# A Minibinder for a TetR-Family Regulator from Kibdelosporangium aridum

The surface considered here is mostly helical, with small and greasy side chains in its middle and several arginines around them. It belongs to a transcriptional regulator of the TetR family, from Kibdelosporangium aridum; proteins of this family typically bind DNA through a helix-turn-helix domain near the N-terminus. All structures and all binding outcomes below were computed, and none was measured.

Target sequence: MALREMKVQRTRQAIVAVGAGLFLSQGYDATTMEQIAERAEVGKSTLYRYFPTKEDVLLGSFSARMGVTAELVRSRPADEDLSVVLGHVVRAYVQVNDAATRELRAIIDAHPAARAKVWDLVAQEQALLEAALAERLGLDAPDLGVVMSARIATTLAVVASENVLGDHRPLDERIERILRDLDHARIVFPSVPSGV

On the target, the patch includes Ala17, Ala20, Gly21, Leu22, Leu24 and Leu104, with Arg10, Arg39, Arg65 and Arg102 among the charged residues. The binder is an 84-residue minibinder.

Starting binder sequence: DDDFQDKLAAFYQGAYEFQYLAELLGSSLDNPDDWPEGVQEARDEMSEVFEEASENPEDIDEDTLDEAIEALNEGVEELEELLE

A model of the two together, with the target as the first chain:
């Protein structure tokens, strides 16, 4: 990692961490961008360059990790099966999202601007992941297989996080169970409807 | 309390950096028992603070925060060594 990138990341993370502490200790609505800048010991112009809005600070741990799944794909051995590579992606994806938002989820759910930012970040991460998978496969651009593989990995992470199966085990064990059981799952794929 | 807020900020900064580095190393850290001891301690201490924060962030024990911050600093250093 280049020295400049490490310094930028540390400054961004300091701002995000200060924001999280203030949001949780004094409340989201009561916290101002000026308070965040002051406590993080950054100028207002620096703060607004990294985070145009308070919602961007709230979600900064997600945006700071933008591209982590893509970097993970690139770091895997070239001869590793793609299914195993995607298993690592699922674990990384869920661990980041669950830990980063657990304490702040009520705030995010209560604020439409924050919810919209979440959708934006998910879309950006998907595009980066798809590009990394295409590159790994020697493709000029993501094809249907790459797009669907990335979307399935994200969906599996969501299924594990939302606990739709009622599994009371810790999240990382739920992820491993879902990945092991996937080959036995009766997945029904849609087909062209009759008479359309 | 400024001192408590400073500790919360320090904790979250360490936790976010730890989680980021652990994600980059995820495949190399598949078995938690194979993790460097400092990384295991950081995960455990971080998890304890997250549990307290989810219940009542205003009443997080400051000794627990201090222990977690120290463990995270060591764990992050060990994770950085693995990336090099």

The starting design could not be placed reliably on the target, so its contacts are unknown. It served as the first running best.

1. The first mutant carried two substitutions in binder helix 1, Asp2Ala and Ala9Asp. One removed an acidic side chain and the other introduced one. What the old residues touched was unknown. The pair was predicted to diminish binding, and the running best stayed as it was. The mutant could not be placed reliably either, so the contacts do not explain the result.

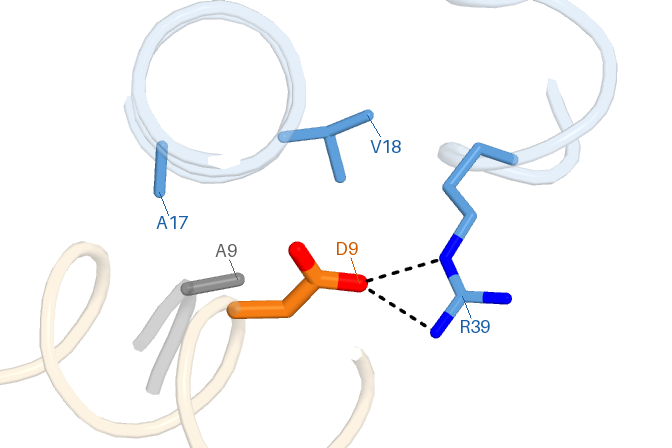
Ala9Asp on the binder, with the old side chain in gray, the new one in orange, and target residues Ala17, Val18 and Arg39 in blue. Dashes in these pictures mark polar contacts in a single prediction; the text counts only contacts that most of the models share.

2. Gln13Pro changed a residue in the middle of binder helix 1, again with no dependable contacts beforehand. This substitution was predicted to diminish binding, and it was not kept. No reliable placement emerged. A likely reason is that proline fits poorly inside a helix, whatever surface the helix faces.

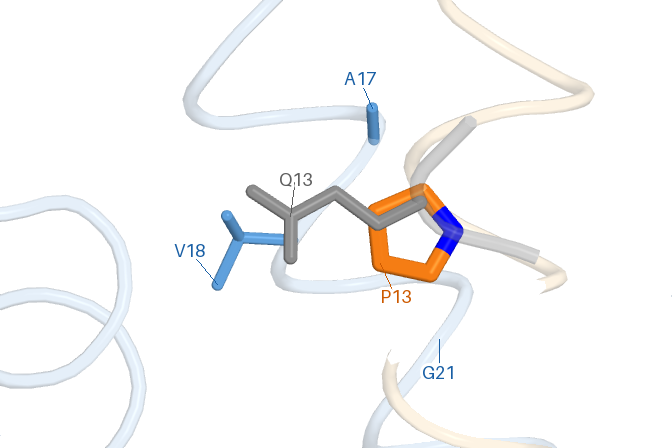
Gln13Pro on the binder, with the old binder laid onto the new pose, near target residues Ala17, Val18 and Gly21.

3. Asp2Glu lengthened an acidic side chain in helix 1, while Arg43Gln removed a positive charge from helix 2. Neither old residue had a known partner. Together they were predicted to diminish binding, so the running best was unchanged. The placement remained uncertain, and nothing in the contacts shows which substitution mattered.

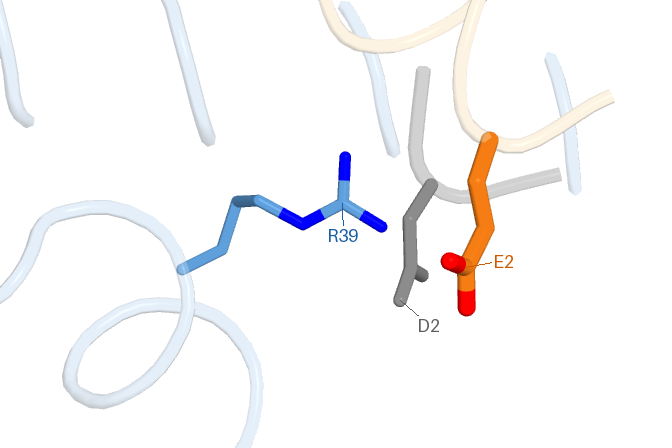
Asp2Glu on the binder, near target residue Arg39.

4. Ala9Phe put a large aromatic ring on helix 1, and Ser54Arg put a positive charge on helix 2. The old contacts were still unknown. This mutant was predicted to boost binding and became the running best. Its pose could now be read: Phe9 lay against the target's Val18, Gly21, Leu22 and Arg39, whereas Arg54 sat near Arg102, a residue of the same charge. The greasy ring probably suits the first site, but the pair alone cannot divide the credit.

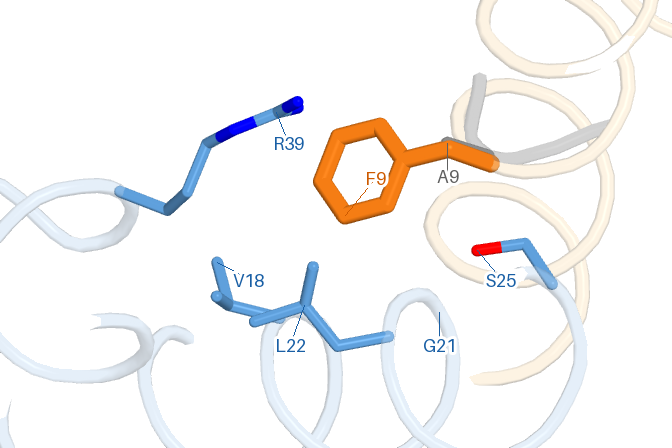
Ala9Phe on the binder, with the old binder laid onto the new pose, near target residues Val18, Gly21, Leu22, Ser25 and Arg39.

5. Gln13Ala returned to the middle of helix 1, where Gln13 rested against the target's Ala17 and Val18. The smaller side chain was predicted to boost binding by a large margin, and the mutant became the running best. Ala13 made only light contact with Ala17 and Gly21. Elsewhere, the binder's Gln5 gained contact with Gln26, while Tyr16 gave up contacts with Leu24 and Ala100, including a hydrogen bond to the Ala100 backbone. The gain may come from removing a bulky polar group from a small, nonpolar surface.

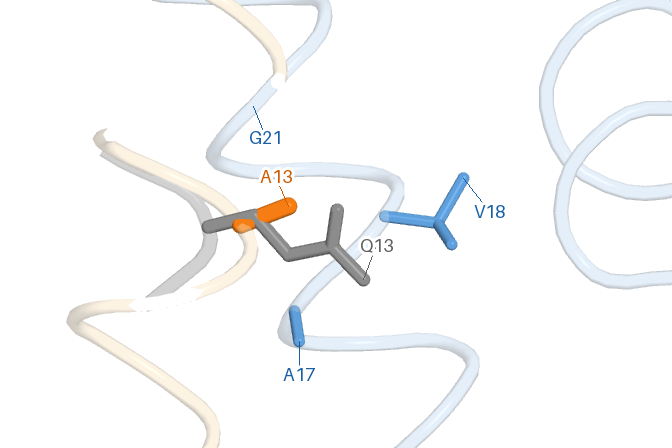
Gln13Ala on the binder, near target residues Ala17, Val18 and Gly21.

6. Tyr20Gln replaced an aromatic residue further along helix 1 that touched the target's Gln13. The substitution was predicted to leave binding about the same, and the running best was retained. Gln20 still touched Gln13, reached Val16, and formed hydrogen bonds with Gln13 through both its backbone and its side chain. The added polar contacts probably made up for the lost ring.

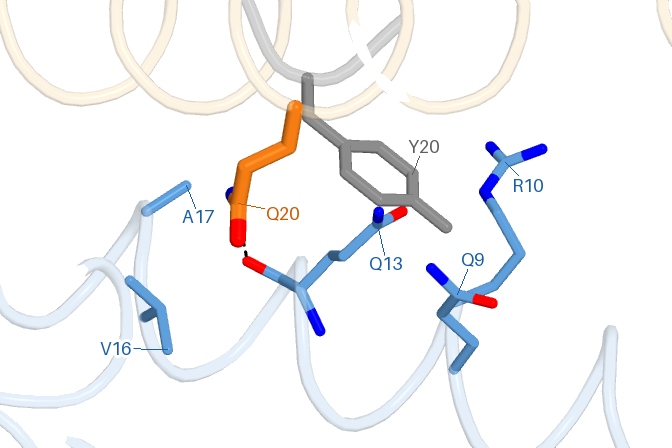
Tyr20Gln on the binder, near target residues Gln9, Arg10, Gln13, Val16 and Ala17.

7. Phe9Ala tested the aromatic side chain at position 9 by itself, in contact with Val18, Gly21, Leu22 and Arg39. Binding was predicted to diminish greatly, and the running best kept its phenylalanine. Ala9 made only slight contact with Gly21, Ser25 and Arg39, and the binder's Gln5 lost its contact with Gln26. Alanine is probably too small to cover this greasy site.

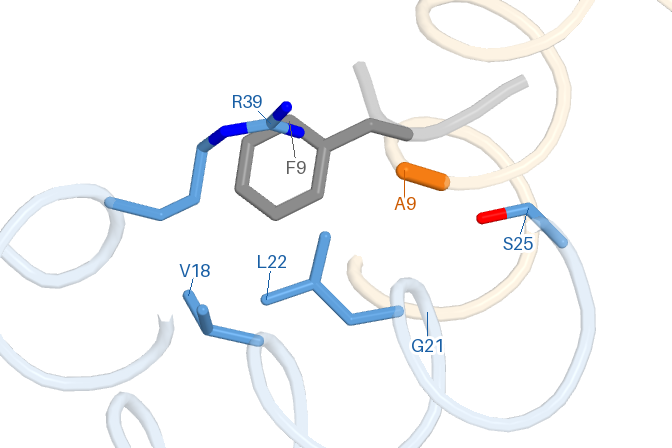
Phe9Ala on the binder, near target residues Val18, Gly21, Leu22, Ser25 and Arg39.

8. Gln5His and Tyr16Met both fell in helix 1. Gln5 touched Ser25 and Gln26 and hydrogen-bonded to the Ser25 backbone; Tyr16 lay against Ala17, Ala20 and Leu104. The double mutant was predicted to diminish binding greatly and was set aside. With no reliable placement for it, the loss cannot be assigned to either substitution.

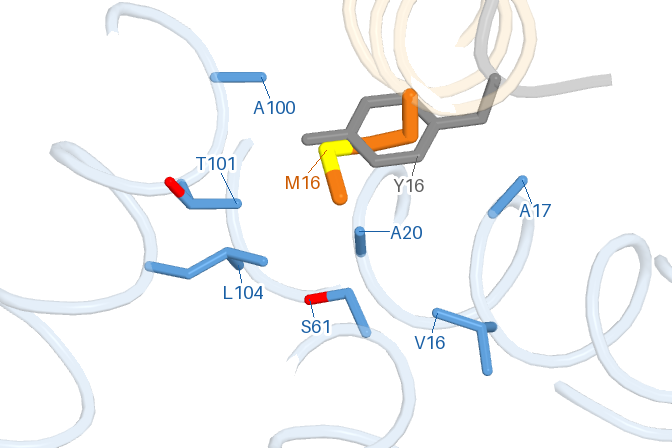
Tyr16Met on the binder, near target residues Val16, Ala17, Ala20, Ser61, Ala100, Thr101 and Leu104.

9. Tyr12Thr shortened a helix 1 side chain that rested on the target's Leu24. It was predicted to diminish binding sharply, leaving the running best in place. Thr12 still touched Leu24, and also Ala20 and Gly21. The list of contacts therefore does not explain the loss, though a small side chain probably buries less greasy surface than an aromatic one.

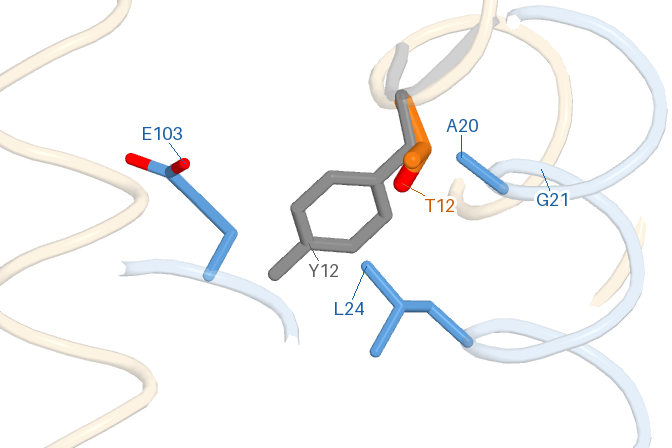
Tyr12Thr on the binder, near target residues Ala20, Gly21, Leu24 and Glu103.

10. Tyr16Phe removed only a hydroxyl from a ring touching Ala17, Ala20 and Leu104. Alongside it, Arg54Asn removed the helix 2 charge near Arg102. The pair was predicted to leave binding essentially unchanged, and the running best stood. Phe16 kept all three contacts and added Glu103, while Asn54 had no lasting contact. Keeping the aromatic ring probably preserved the fit at position 16.

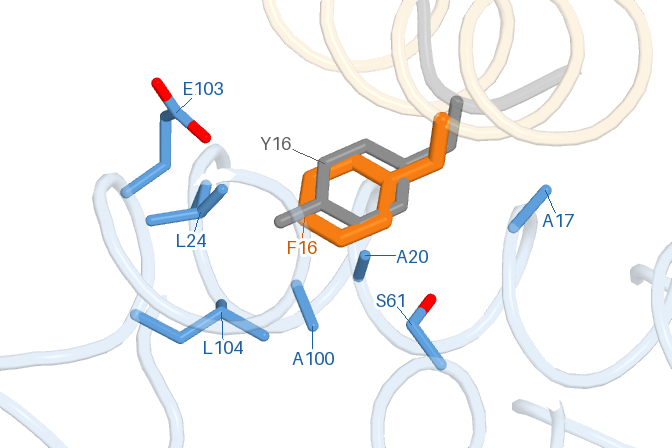
Tyr16Phe on the binder, near target residues Ala17, Ala20, Leu24, Ser61, Ala100, Glu103 and Leu104.

11. Tyr16Lys placed a positive charge where the ring met Ala17, Ala20 and Leu104, and Glu23Leu removed the acid that formed a salt bridge with the target's Arg65. Both residues are in helix 1. Binding was predicted to diminish greatly, so neither substitution was kept. The mutant had no dependable pose. A charge facing a greasy patch and a lost salt bridge could each contribute, but they were not separated.

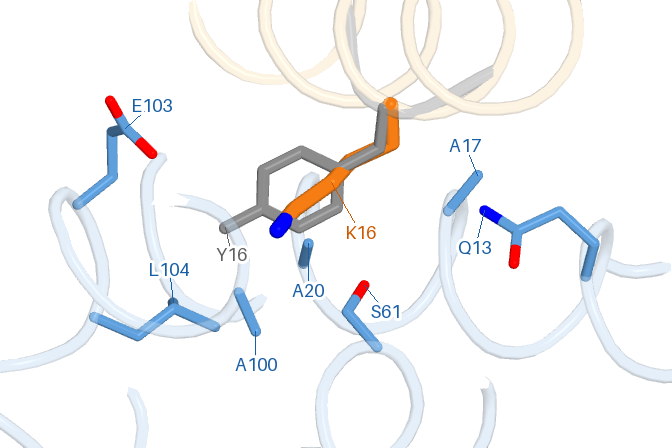
Tyr16Lys on the binder, with the variant laid onto the earlier design's pose, near target residues Gln13, Ala17, Ala20, Ser61, Ala100, Glu103 and Leu104.

12. Tyr12Phe removed a hydroxyl from the residue on Leu24, while Leu21Ile reshaped a side chain that lightly met Arg10. This helix 1 pair was predicted to diminish binding by a wide margin, and the running best remained. The whole pose shifted. Phe12 touched more residues (Ala17, Ala20, Gly21, Leu24 and Glu103), but Ile21 lost its contact, Gln5 left Gln26 and Tyr16 left Leu104. Asp2 and Gln5 gained polar contacts with Arg39, and Gln5 with Ser25. The contacts do not settle which substitution was at fault.

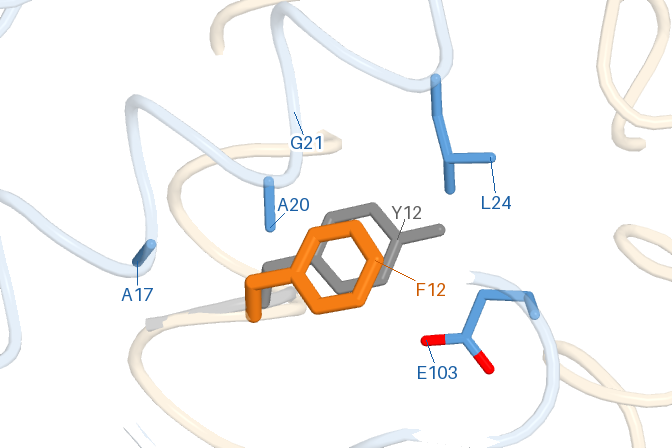
Tyr12Phe on the binder, with the old binder laid onto the new pose, near target residues Ala17, Ala20, Gly21, Leu24 and Glu103.

13. Tyr16Ile exchanged the ring on Ala17, Ala20 and Leu104 for a branched, greasy side chain. By prediction it diminished binding greatly, and it was dropped. Ile16 held on to Ala17 and Ala20 and met Ala100, but lost Leu104; the binder's Phe50 moved onto Ala99 and Ala100. Greasiness alone seems insufficient here, probably because the site favors a flat aromatic ring.

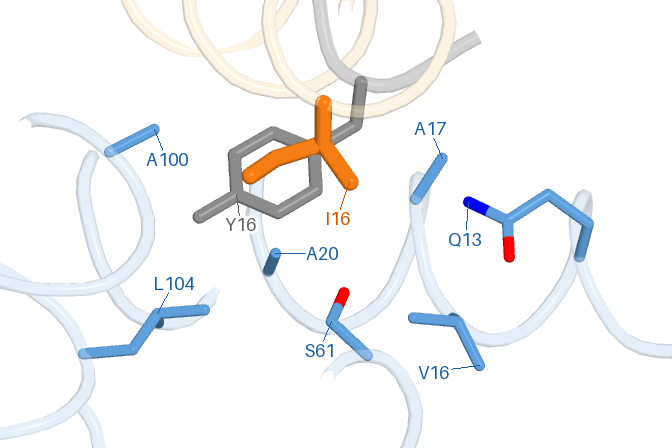
Tyr16Ile on the binder, near target residues Gln13, Val16, Ala17, Ala20, Ser61, Ala100 and Leu104.

14. Asp6Glu lengthened an acid that had no lasting contact, and Tyr20Ala trimmed the ring resting on the target's Gln13. Both are in helix 1. The mutant was predicted to boost binding and became the running best. Glu6 formed a salt bridge with Arg39, Ala20 still touched Gln13, and Tyr16 gained a hydrogen bond to Glu103. The longer acid's reach to Arg39 may have helped, but the two substitutions were never tested apart.

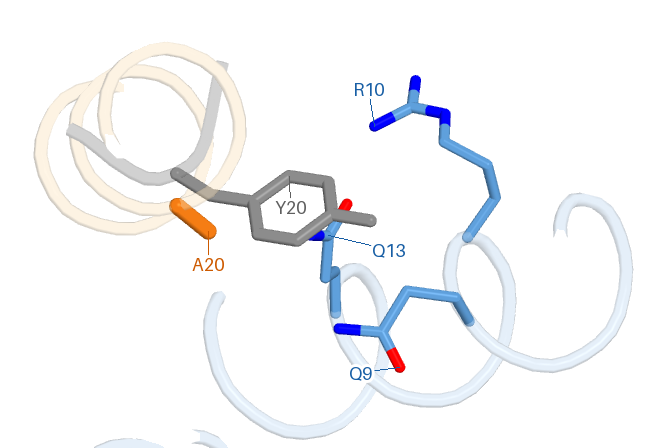
Tyr20Ala on the binder, near target residues Gln9, Arg10 and Gln13.

15. Leu24Glu put an acid near the end of helix 1, where leucine lightly met the target's Met1 and Gln13. It was predicted to leave binding about level, so the running best was kept. Glu24 hydrogen-bonded to Gln9 and Gln13 and formed a salt bridge with Arg10, but the binder's Glu80 lost its own salt bridge with Arg10. One acid probably just took the other's place.

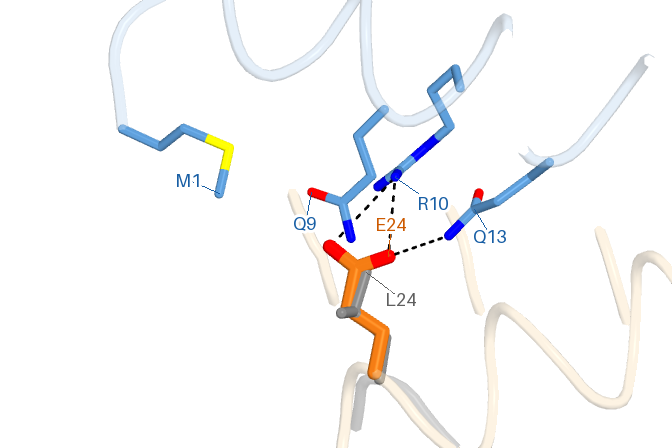
Leu24Glu on the binder, near target residues Met1, Gln9, Arg10 and Gln13.

16. Tyr16Phe was then combined with Leu24Glu. Tyr16 touched Ala17, Ala20 and Leu104 and hydrogen-bonded to Glu103; Leu24 lightly met Met1 and Gln13. No real change in binding was predicted, and the running best held. Phe16 kept its greasy contacts and added Leu24 and Thr101, while Glu24 again replaced Glu80 at Arg10. Since Leu24Glu alone was also neutral, the hydroxyl of Tyr16 seems dispensable.

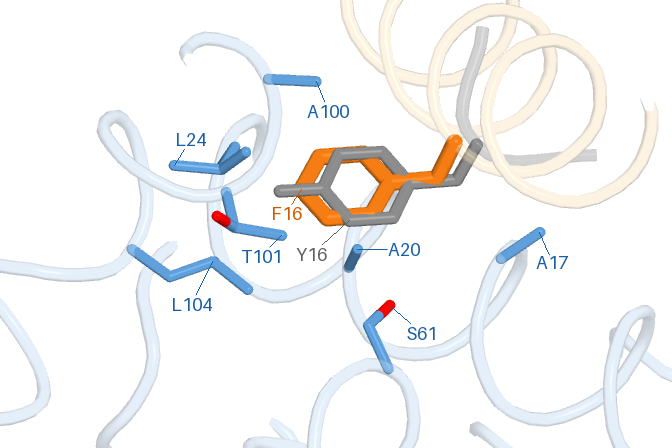
Tyr16Phe on the binder, near target residues Ala17, Ala20, Leu24, Ser61, Ala100, Thr101 and Leu104.

17. Phe50Leu replaced a helix 2 ring that touched the target's Glu103. The substitution was predicted to make little difference to binding, and the running best was not replaced. Leu50 met the same residue, so an aromatic ring is probably not needed here.

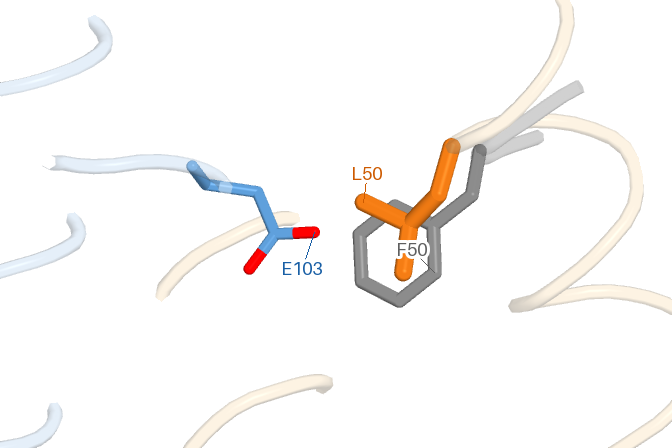
Phe50Leu on the binder, near target residue Glu103.

18. Phe9Val put a smaller greasy side chain against Val18, Gly21, Leu22 and Arg39. It was predicted to diminish binding greatly, and Phe9 was retained. The mutant had no trustworthy placement. Together with Phe9Ala, this suggests that the site needs the size of phenylalanine, not merely a nonpolar side chain.

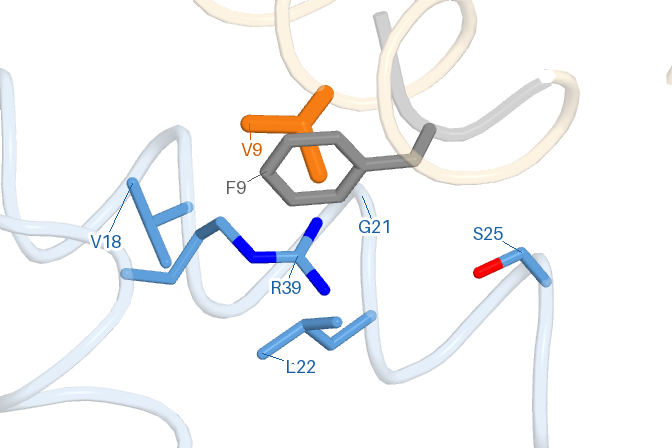
Phe9Val on the binder, near target residues Val18, Gly21, Leu22, Ser25 and Arg39.

The overall best was the mutant from paragraph 14, which combined Asp6Glu, Ala9Phe, Gln13Ala, Tyr20Ala and Ser54Arg. Its binding was predicted to be far stronger than that of the starting design, and its pose was modelled with confidence.

Final binder sequence: DDDFQEKLFAFYAGAYEFQALAELLGSSLDNPDDWPEGVQEARDEMSEVFEEARENPEDIDEDTLDEAIEALNEGVEELEELLE

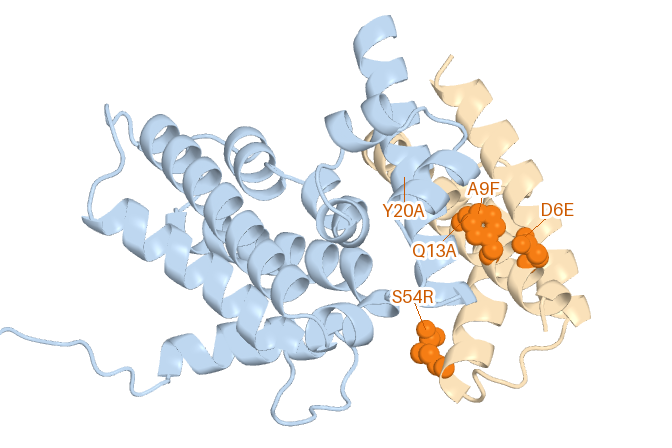
The whole final complex, with the target in pale blue, the binder in pale orange, and the side chains that differ from the start as orange spheres.

What this target wants from a binder, as far as the predictions show, is a first helix with a greasy, aromatic face. Position 9 favors phenylalanine against Val18, Gly21, Leu22 and Arg39; alanine and valine both fell far short. Position 16 favors an aromatic ring against Ala17, Ala20 and Leu104, and tyrosine or phenylalanine serves. Isoleucine did not, and lysine and methionine failed only in combination with other changes. Position 12 favors tyrosine over threonine on Leu24, while phenylalanine there remains unresolved. Between these rings, position 13 favors small alanine over glutamine, and proline is best avoided.

Around this face, the target's arginines offer partners for acids: Glu6 with Arg39, Glu23 with Arg65 and Glu80 with Arg10. The value of each salt bridge was not isolated, and a second acid at Arg10 brought no predicted gain. Positions 20, 24 and 50 appear more tolerant. Arg54 sits near the like-charged Arg102 and has no proven benefit, so it is a poor feature to copy without further testing. The predictions favor filling the greasy sites with rings of the right size, keeping the helix intact, and placing acids where they can reach an unpaired arginine.